# Shaping a minibinder against a bacterial GFA family protein

Our target is a GFA family protein from bacteria.

Target sequence: MATGGCLCGAVRYEVNGPLRDVLLCHCVECRRWHGHVSASTAVTRDDLVLTQDRGLRWFRSPGSDAGARRGFCVECGSSLFWDAPGRATISIAAGTLDGRTGLRLAGHWYVSEASDYYELPDDGLPHHERSGAREGRATTAS

Starting binder: GAEEFYRNNPELRKSFKKSFWLFLTNENRLSDEEADKLFEMNDEEFIEALAEYASEEDFREWFEEAREELLA

The two are predicted to dock like this:
């Protein structure tokens, strides 16, 4: 079980299931929302429990084909969640987890959308044009 | 193997699916969107999905660890 929340405590949560390793998203919307790339983990919805939701508000992403929304704390501005209808999992901003996470950085999404103020790291991790290893492939793997 | 374990342990199926979801997402094998579809599958569809990985060494290693964790 892991716990986390926003800077001020008006949004708090528990995670009662496995979290995937952390992925960085370099897309323009993420950079605008976060002031830099997002760093997210994810969990199935039934394993995320809000323990304090006083500050929680949602903003619908204007360019999302999936109808995604971003959860943040209205009191301190912390970004916590990314959520899309019909998905079994919800993304959590990894920096909002308390204490040691046991997670590692595992890859990068939307790398062609990175800004000129930084370089993509030479970290040996997968760098994807979109959100996954299979995006943009011409043939099926098998 | 993994298919038999899934069939024979109905109380663990939800947790098993979550463990397999980790296997699929931690190595960037599938996006979150692609991997989330596991949770919409019926048991037969899920068993077919497991079978696609049965010959891979890392899948076998994952299953051995997952089984131990789920039974602990």
């Amino acid at each position: 079980m892991a716990t986390g929340g926003c800077l001020c405590g008006a949004v708090r949560y528990e995670v009662n299931g496995p979290l995937r390793d952390v992925l960085l998203c370099h897309c323009v919307e993420c950079r605008r929302w976060h002031g830099h790339v997002s760093a997210s983990t994810a969990v199935t919805r039934d394993d995320l429990v809000l323990t304090q939701d006083r500050g929680l508000r949602w903003f619908r992403s204007p360019g999302s084909d999936a109808g995604a929304r971003r959860g943040f704390c209205v009191e301190c501005g912390s970004s916590l969640f990314w959520d899309a209808p019909g998905r079994a999992t919800i993304s959590i901003a990894a920096g909002t987890l308390d204490g040691r996470t046991g997670l590692r950085l595992a890859g990068h999404w939307y790398v062609s959308e990175a800004s000129d103020y930084y370089e993509l790291p030479d970290d040996g991790l997968p760098h994807h044009e979109r959100s996954g290893a299979r995006e943009g492939r011409a043939t099926t793997a098998s | 193997g993994a298919e038999e374990f899934y069939r024979n342990n109905p109380e663990l199926r939800k947790s098993f699916k979550k463990s397999f979801w980790l296997f699929l997402t931690n190595e960037n094998r599938l996006s979150d969107e692609e991997a989330d579809k596991l949770f919409e599958m019926n048991d037969e569809e899920f068993i077919e999905a497991l079978a696609e990985y049965a010959s891979e060494e890392d899948f076998r290693e994952w299953f051995e660890e997952a089984r131990e964790e789920l039974l602990a």

All the structures here are modelled, and every effect on binding is a prediction drawn from them, not a measurement.

## 1. K14E/E33V/E34Q/F39Y

The K14E/E33V/E34Q/F39Y variant is likely to bind far less avidly than the template, our best design so far, which for now is the starting binder. No reliable complex emerges. In the template, K14 forms a salt bridge with target D46, E33 rests against target R87, E34 grazes target R134, and F39 lies on target T44 and A88. Putting a negative charge opposite D46 is an obvious suspect, but with four mutations we can't single it out.

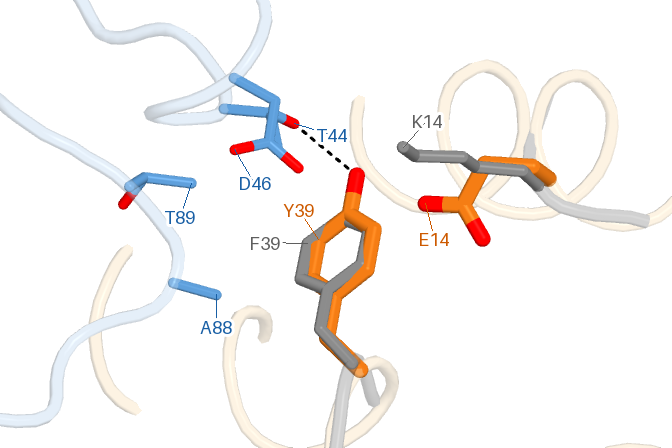
F39Y and K14E near target T44, D46, A88 and T89, with old side chains gray, new ones orange and target residues blue. Here and below, any dashes link polar atoms that lie close in one sampled model; a bond that most other predictions lack is treated as absent in the text.

## 2. T25W

When you put T25W into the binder, predicted affinity falls sharply. T25, on the binder's second helix, sits against target R20, and with tryptophan there the model finds no convincing placement. The large indole probably doesn't fit where a threonine does.

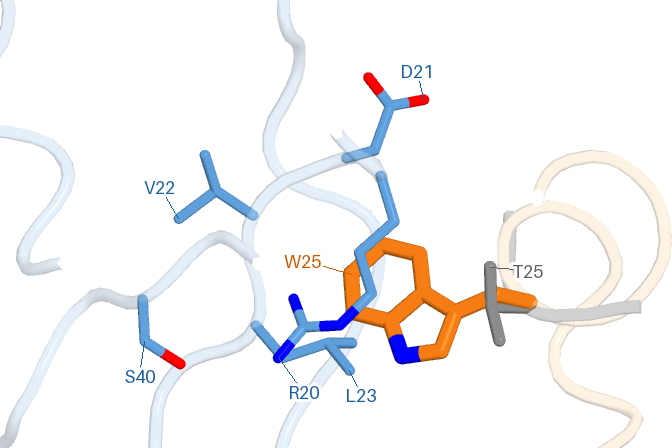
T25W, laid onto the template's pose, with target R20, D21, V22, L23 and S40.

## 3. W21Y

Benchmarked against the template, the W21Y variant ranks far lower for predicted binding. W21, one helical turn before T25, spans target R20, A42 and T89. Tyrosine is still aromatic, yet the docking becomes uncertain. Its smaller ring and polar hydroxyl may be a poor substitute for the broad indole face.

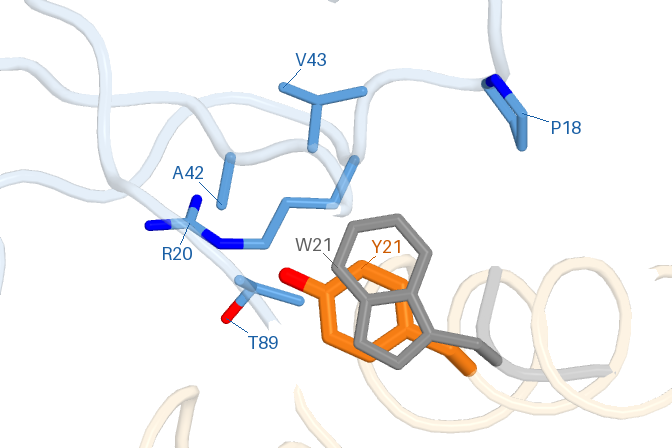
W21Y with target P18, R20, A42, V43 and T89.

## 4. K14R/R29K/A49V

It seems from the model that K14R/R29K/A49V, when placed in the template, is favorable to binding. R14 keeps the salt bridge to target D46. In the binder's loop, R29 brushes target A133 and R134, whereas K29 has no lasting contact, and position 49 has none before or after. These contacts don't explain the gain, though they show that arginine can serve opposite D46. This variant becomes the template.

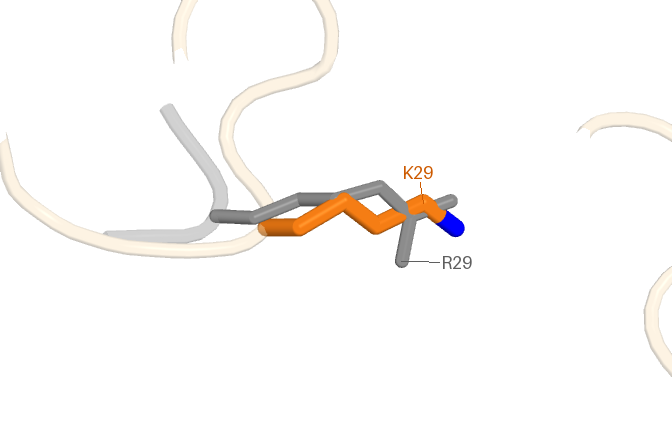
R29K, with no target residue near enough to be drawn.

## 5. R14N/T25L/N26R

The R14N/T25L/N26R variant is likely to bind far less avidly than the template. Neutral N14 gives up the salt bridge and only skims target D46, while L25 still leans on target R20. N26 lies against target R20 and D21 and hydrogen-bonds to the D21 backbone; R26 trades all that for a salt bridge to D21. The binder's E33 also leaves target R87, and its D36 moves against that residue. The new salt bridge apparently can't offset the other changes, so we keep the template.

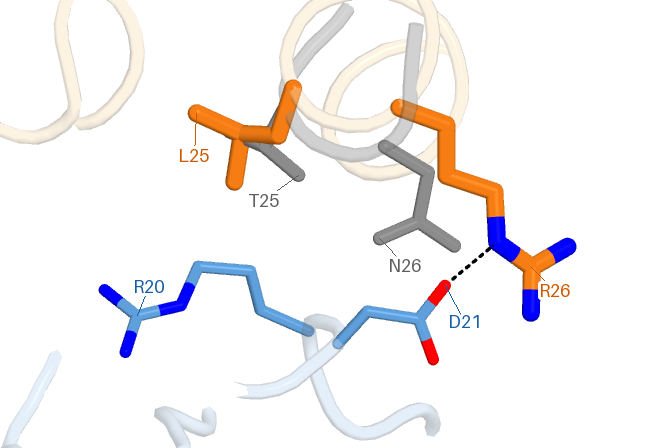
N26R and T25L with target R20 and D21.

## 6. N28R

When you put N28R into the binder, predicted affinity rises. N28, at the end of the second helix, only brushes target A106, P126 and H128, and R28 only brushes target A133. The new contacts come from the loop next door: the binder's K29 settles on target P126 and makes a backbone-to-backbone hydrogen bond with target A133, and its S31 meets target G132. The benefit may therefore be indirect, through a better-seated loop. We carry N28R forward.

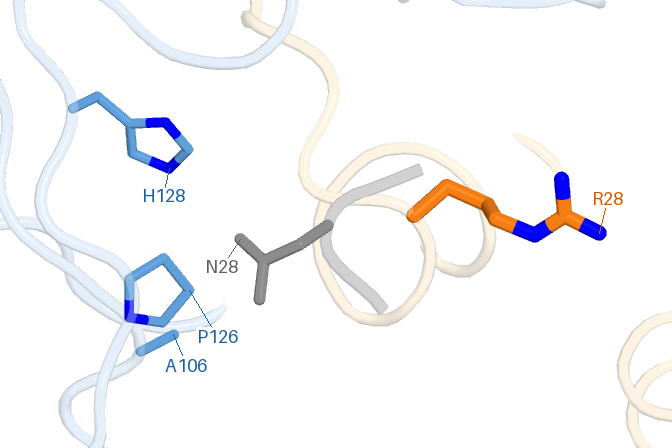
N28R with target A106, P126 and H128.

## 7. L30I

Benchmarked against the template, the L30I variant ranks about equally for predicted binding. L30 rests on target G136, while its isomer I30 lightly touches target G136, R137 and A138. The binder's R28 and Y53 gain hydrogen bonds to the backbone of the target's C-terminal tail, and its V49 reaches target T139. Meanwhile, binder S31 loses target G132 and A133, and binder E33 loses a salt bridge to target R134. The exchanges seem to cancel, and the template stays.

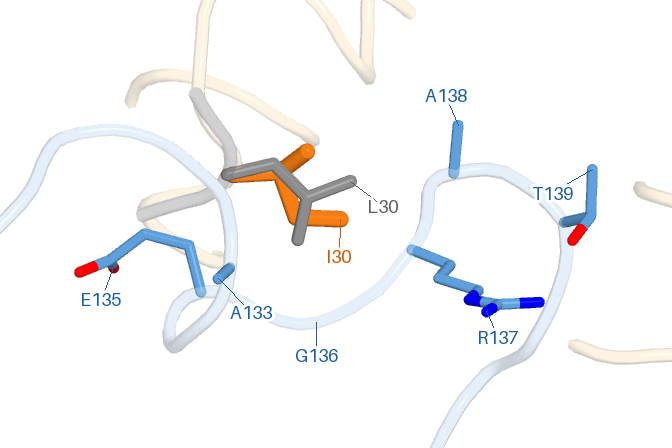
L30I with target A133 and E135 through T139.

## 8. N9H/L22V/L30I/L38V

It seems that N9H/L22V/L30I/L38V, when placed in the template, improves predicted binding. Position 9 has no lasting target contact either way. The shorter V22 keeps target P18 but lets go of target R20. I30 rests on target G136, and V38 grazes target A138, just as the leucines do.

Elsewhere, binder N26 adds a hydrogen bond to target D21, binder R28 bonds to the backbone of target A141, and binder E34 moves from target R134 to R137. The binder's S31 loses its backbone bond to target A133, and its E33 loses the bridge to R134. L30I alone makes little difference, and we can't credit any one of the others. All four enter the template.

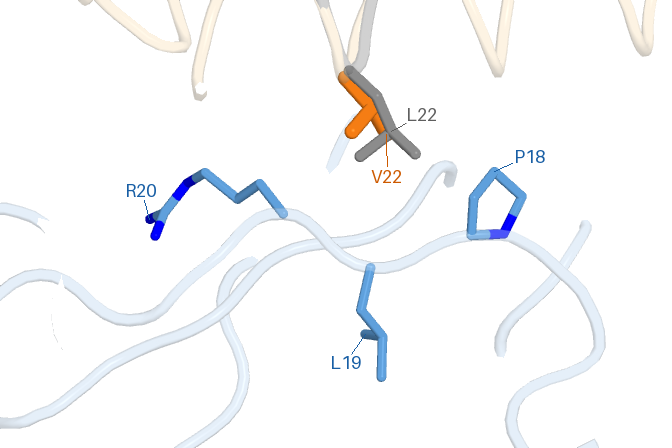
L22V with target P18, L19 and R20.

## 9. D32N/V38A/V49I/E52R

The D32N/V38A/V49I/E52R variant is likely to bind far less avidly than the template. D32, on the third helix, forms a salt bridge with target R20; N32 keeps the contact but offers only a neutral hydrogen bond. Position 49 shifts from target T139 to A138, and positions 38 and 52 stay at the fringe of the tail. Binder E56 gains a salt bridge to target R137, but binder N26, R28 and E34 each lose a contact. The missing charge opposite R20 plausibly contributes, and the template stands.

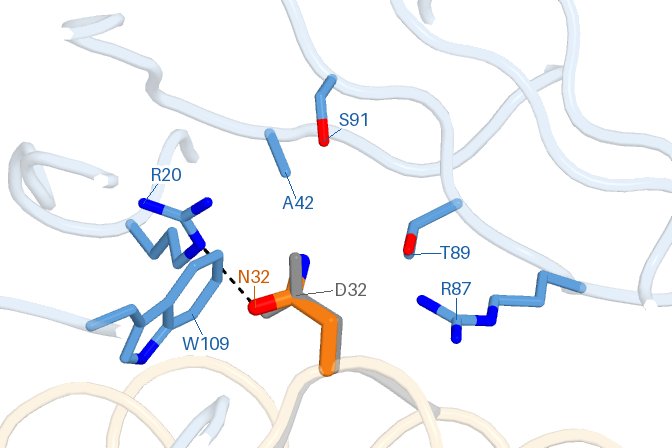
D32N with target R20, A42, R87, T89, S91 and W109.

## 10. K18R/E34L/D36Q/E40D

When you put K18R/E34L/D36Q/E40D into the binder, predicted affinity drops steeply, and the model can't place the binder with confidence. In the template, K18 lies across target P18 and T44 and bridges to target D46 and D47. E34 pairs with target R137 and bonds to the backbone of target A138. D36 hydrogen-bonds to the backbone of target A88 and T89 and to the T89 side chain, while E40 merely skims target G86. Leucine can't supply E34's polar bonds, and the longer glutamine may overshoot D36's partners, but we can't divide the blame.

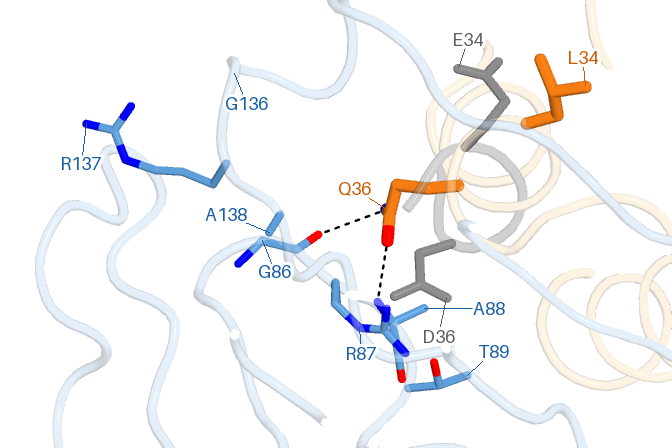
D36Q and E34L with target G86 through T89 and G136 through A138.

## 11. V22K/S31L/D32S/E33R

Benchmarked against the template, the V22K/S31L/D32S/E33R variant ranks far lower for predicted binding, and its docking is unresolved. V22K puts a charge where valine meets target P18, and S31L adds bulk beside target S131 and G132. D32S removes the acid that pairs with target R20, and E33R brings a positive charge toward target R87. Both of those last changes could make the target's arginines less welcoming neighbors.

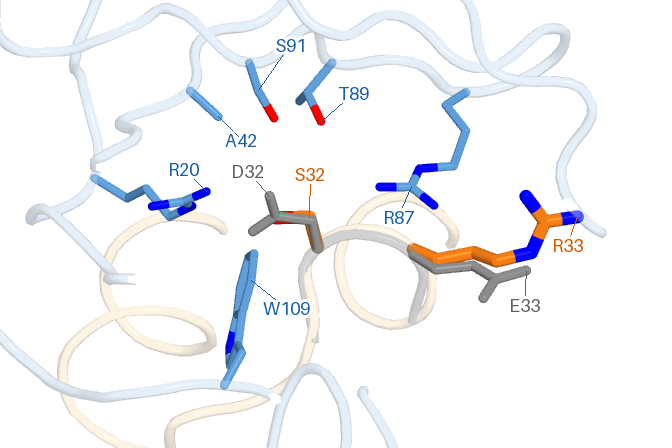
E33R and D32S, laid onto the template's pose, with target R20, A42, R87, T89, S91 and W109.

## 12. E33Q

It seems from the model that E33Q, when placed in the template, is inconsequential for binding. Glutamine rests against target R87 just as glutamate does, and binder K18 draws closer to target D47. So the negative charge at position 33 appears dispensable when the shape is kept. With nothing gained, E33 stays.

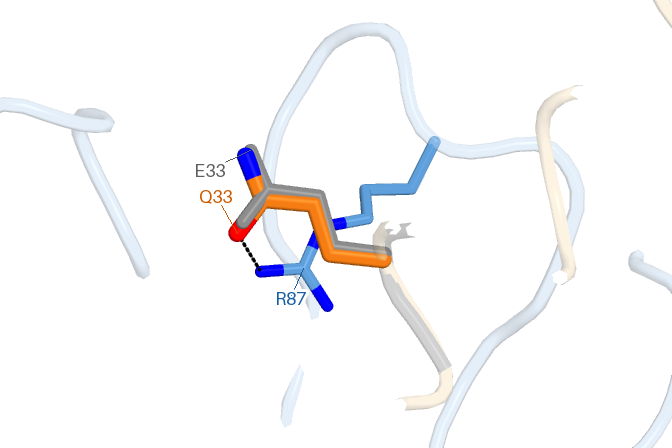
E33Q with target R87.

## 13. E33Y/A35K/D36E/E52V

The E33Y/A35K/D36E/E52V variant is likely to bind far less avidly than the template, and no dependable complex forms. E33Y brings a bulky ring to the contact with target R87. A35 and E52 only graze the target's tail, though a lysine at 35 needs much more room. D36E keeps the charge but adds a carbon, which could misalign the hydrogen bonds to target A88 and T89. None of these is tested alone here.

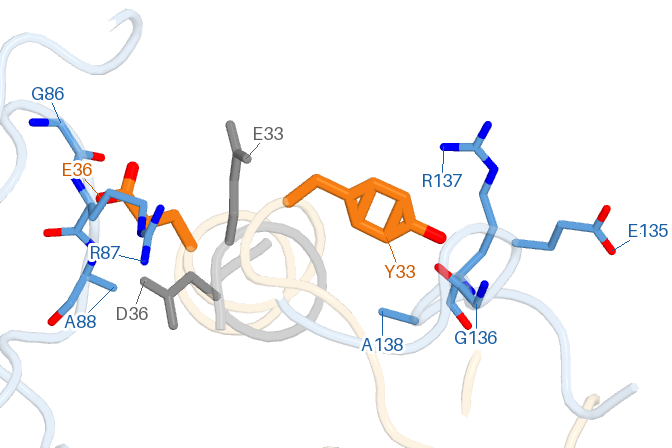
D36E and E33Y, laid onto the template's pose, with target G86 through A88 and E135 through A138.

## 14. W21I/S31H/D32Q/F39L

When you put W21I/S31H/D32Q/F39L into the binder, predicted affinity falls a long way, and the binding position becomes uncertain. We lose the indole over target R20, A42 and T89, the phenyl ring on target T44 and A88, and the acid facing target R20. S31H also enlarges a marginal loop contact. Given what W21Y does alone, losing tryptophan might be enough, but the other mutations could contribute.

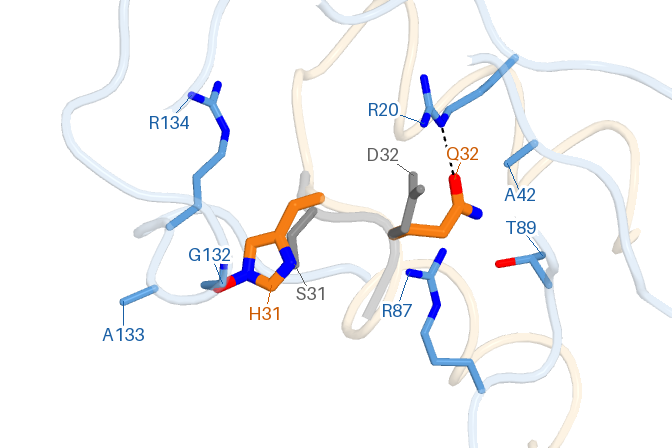
D32Q and S31H with target R20, A42, R87, T89 and G132 through R134.

## 15. D36F

Benchmarked against the template, the D36F variant ranks far lower for predicted binding. The model offers no trustworthy arrangement. Here position 36 changes alone, and phenylalanine can make none of aspartate's hydrogen bonds to target A88 and T89. It probably crowds that site too, leaving the target's backbone without its polar partner.

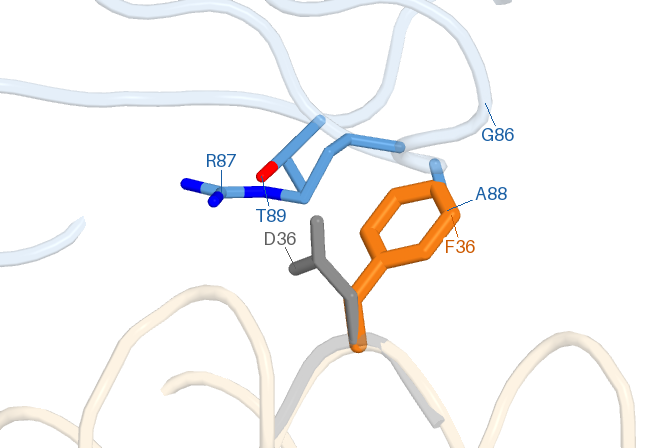
D36F, laid onto the template's pose, with target G86 through T89.

## 16. D32E/E33Q/D36T/M41Q

It seems from the model that D32E/E33Q/D36T/M41Q, when placed in the template, is strongly unfavorable to binding. The binder finds no well-defined position. E33Q is tolerated alone, and M41 only brushes target T139, so suspicion falls on the aspartates. D32E lengthens the acid facing target R20, and D36T removes the carboxylate that meets target A88 and T89. Exact reach may matter alongside charge.

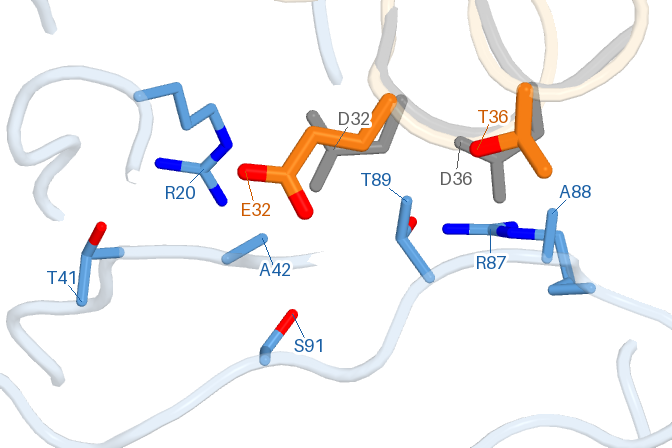
D32E and D36T, laid onto the template's pose, with target R20, T41, A42, R87, A88, T89 and S91.

## What this target wants

The best design is variant 8, which carries N9H/K14R/L22V/N28R/R29K/L30I/L38V/A49V. It is predicted to bind far better than the starting binder, with a confidently modelled interface.

Final binder: GAEEFYRNHPELRRSFKKSFWVFLTNERKISDEEADKVFEMNDEEFIEVLAEYASEEDFREWFEEAREELLA

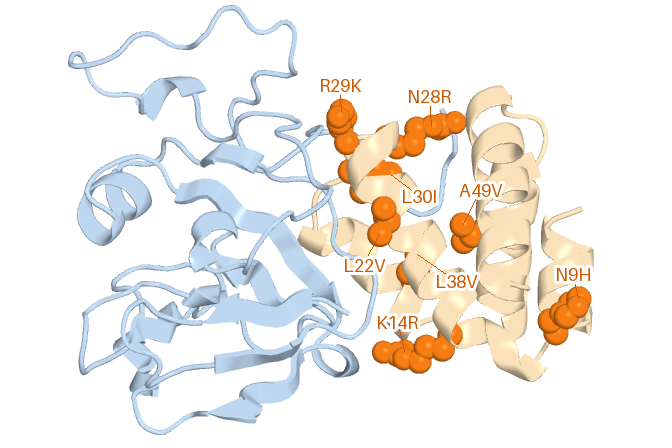
The final complex, with the target pale blue, the binder pale orange and side chains that differ from the start as orange spheres.

On the binder's second helix, the predictions favor tryptophan at 21 over target R20, A42 and T89, and a small residue such as threonine at 25 beside R20. On its third helix, they favor aspartate at 36, bonded to target A88 and T89. Single substitutions support each of these choices.

With less direct evidence, they favor positive charges at binder positions 14 and 18 facing target D46 and D47, asparagine at 26 for target D21, aspartate at 32 for target R20, glutamate at 34 for target R137, and phenylalanine at 39 on target T44 and A88. Arginine at 28 helps on its own, perhaps by seating the neighboring loop, and in the final model binder R28, V49 and Y53 all hold the target's tail. Position 30 accepts leucine or isoleucine, and 33 accepts glutamate or glutamine.

The predictions argue against shrinking W21, adding bulk at 25 or 36, and facing the target's charges with like charges. Be wary even of conservative swaps at 32 and 36, because every variant that changes either aspartate is predicted to bind far worse.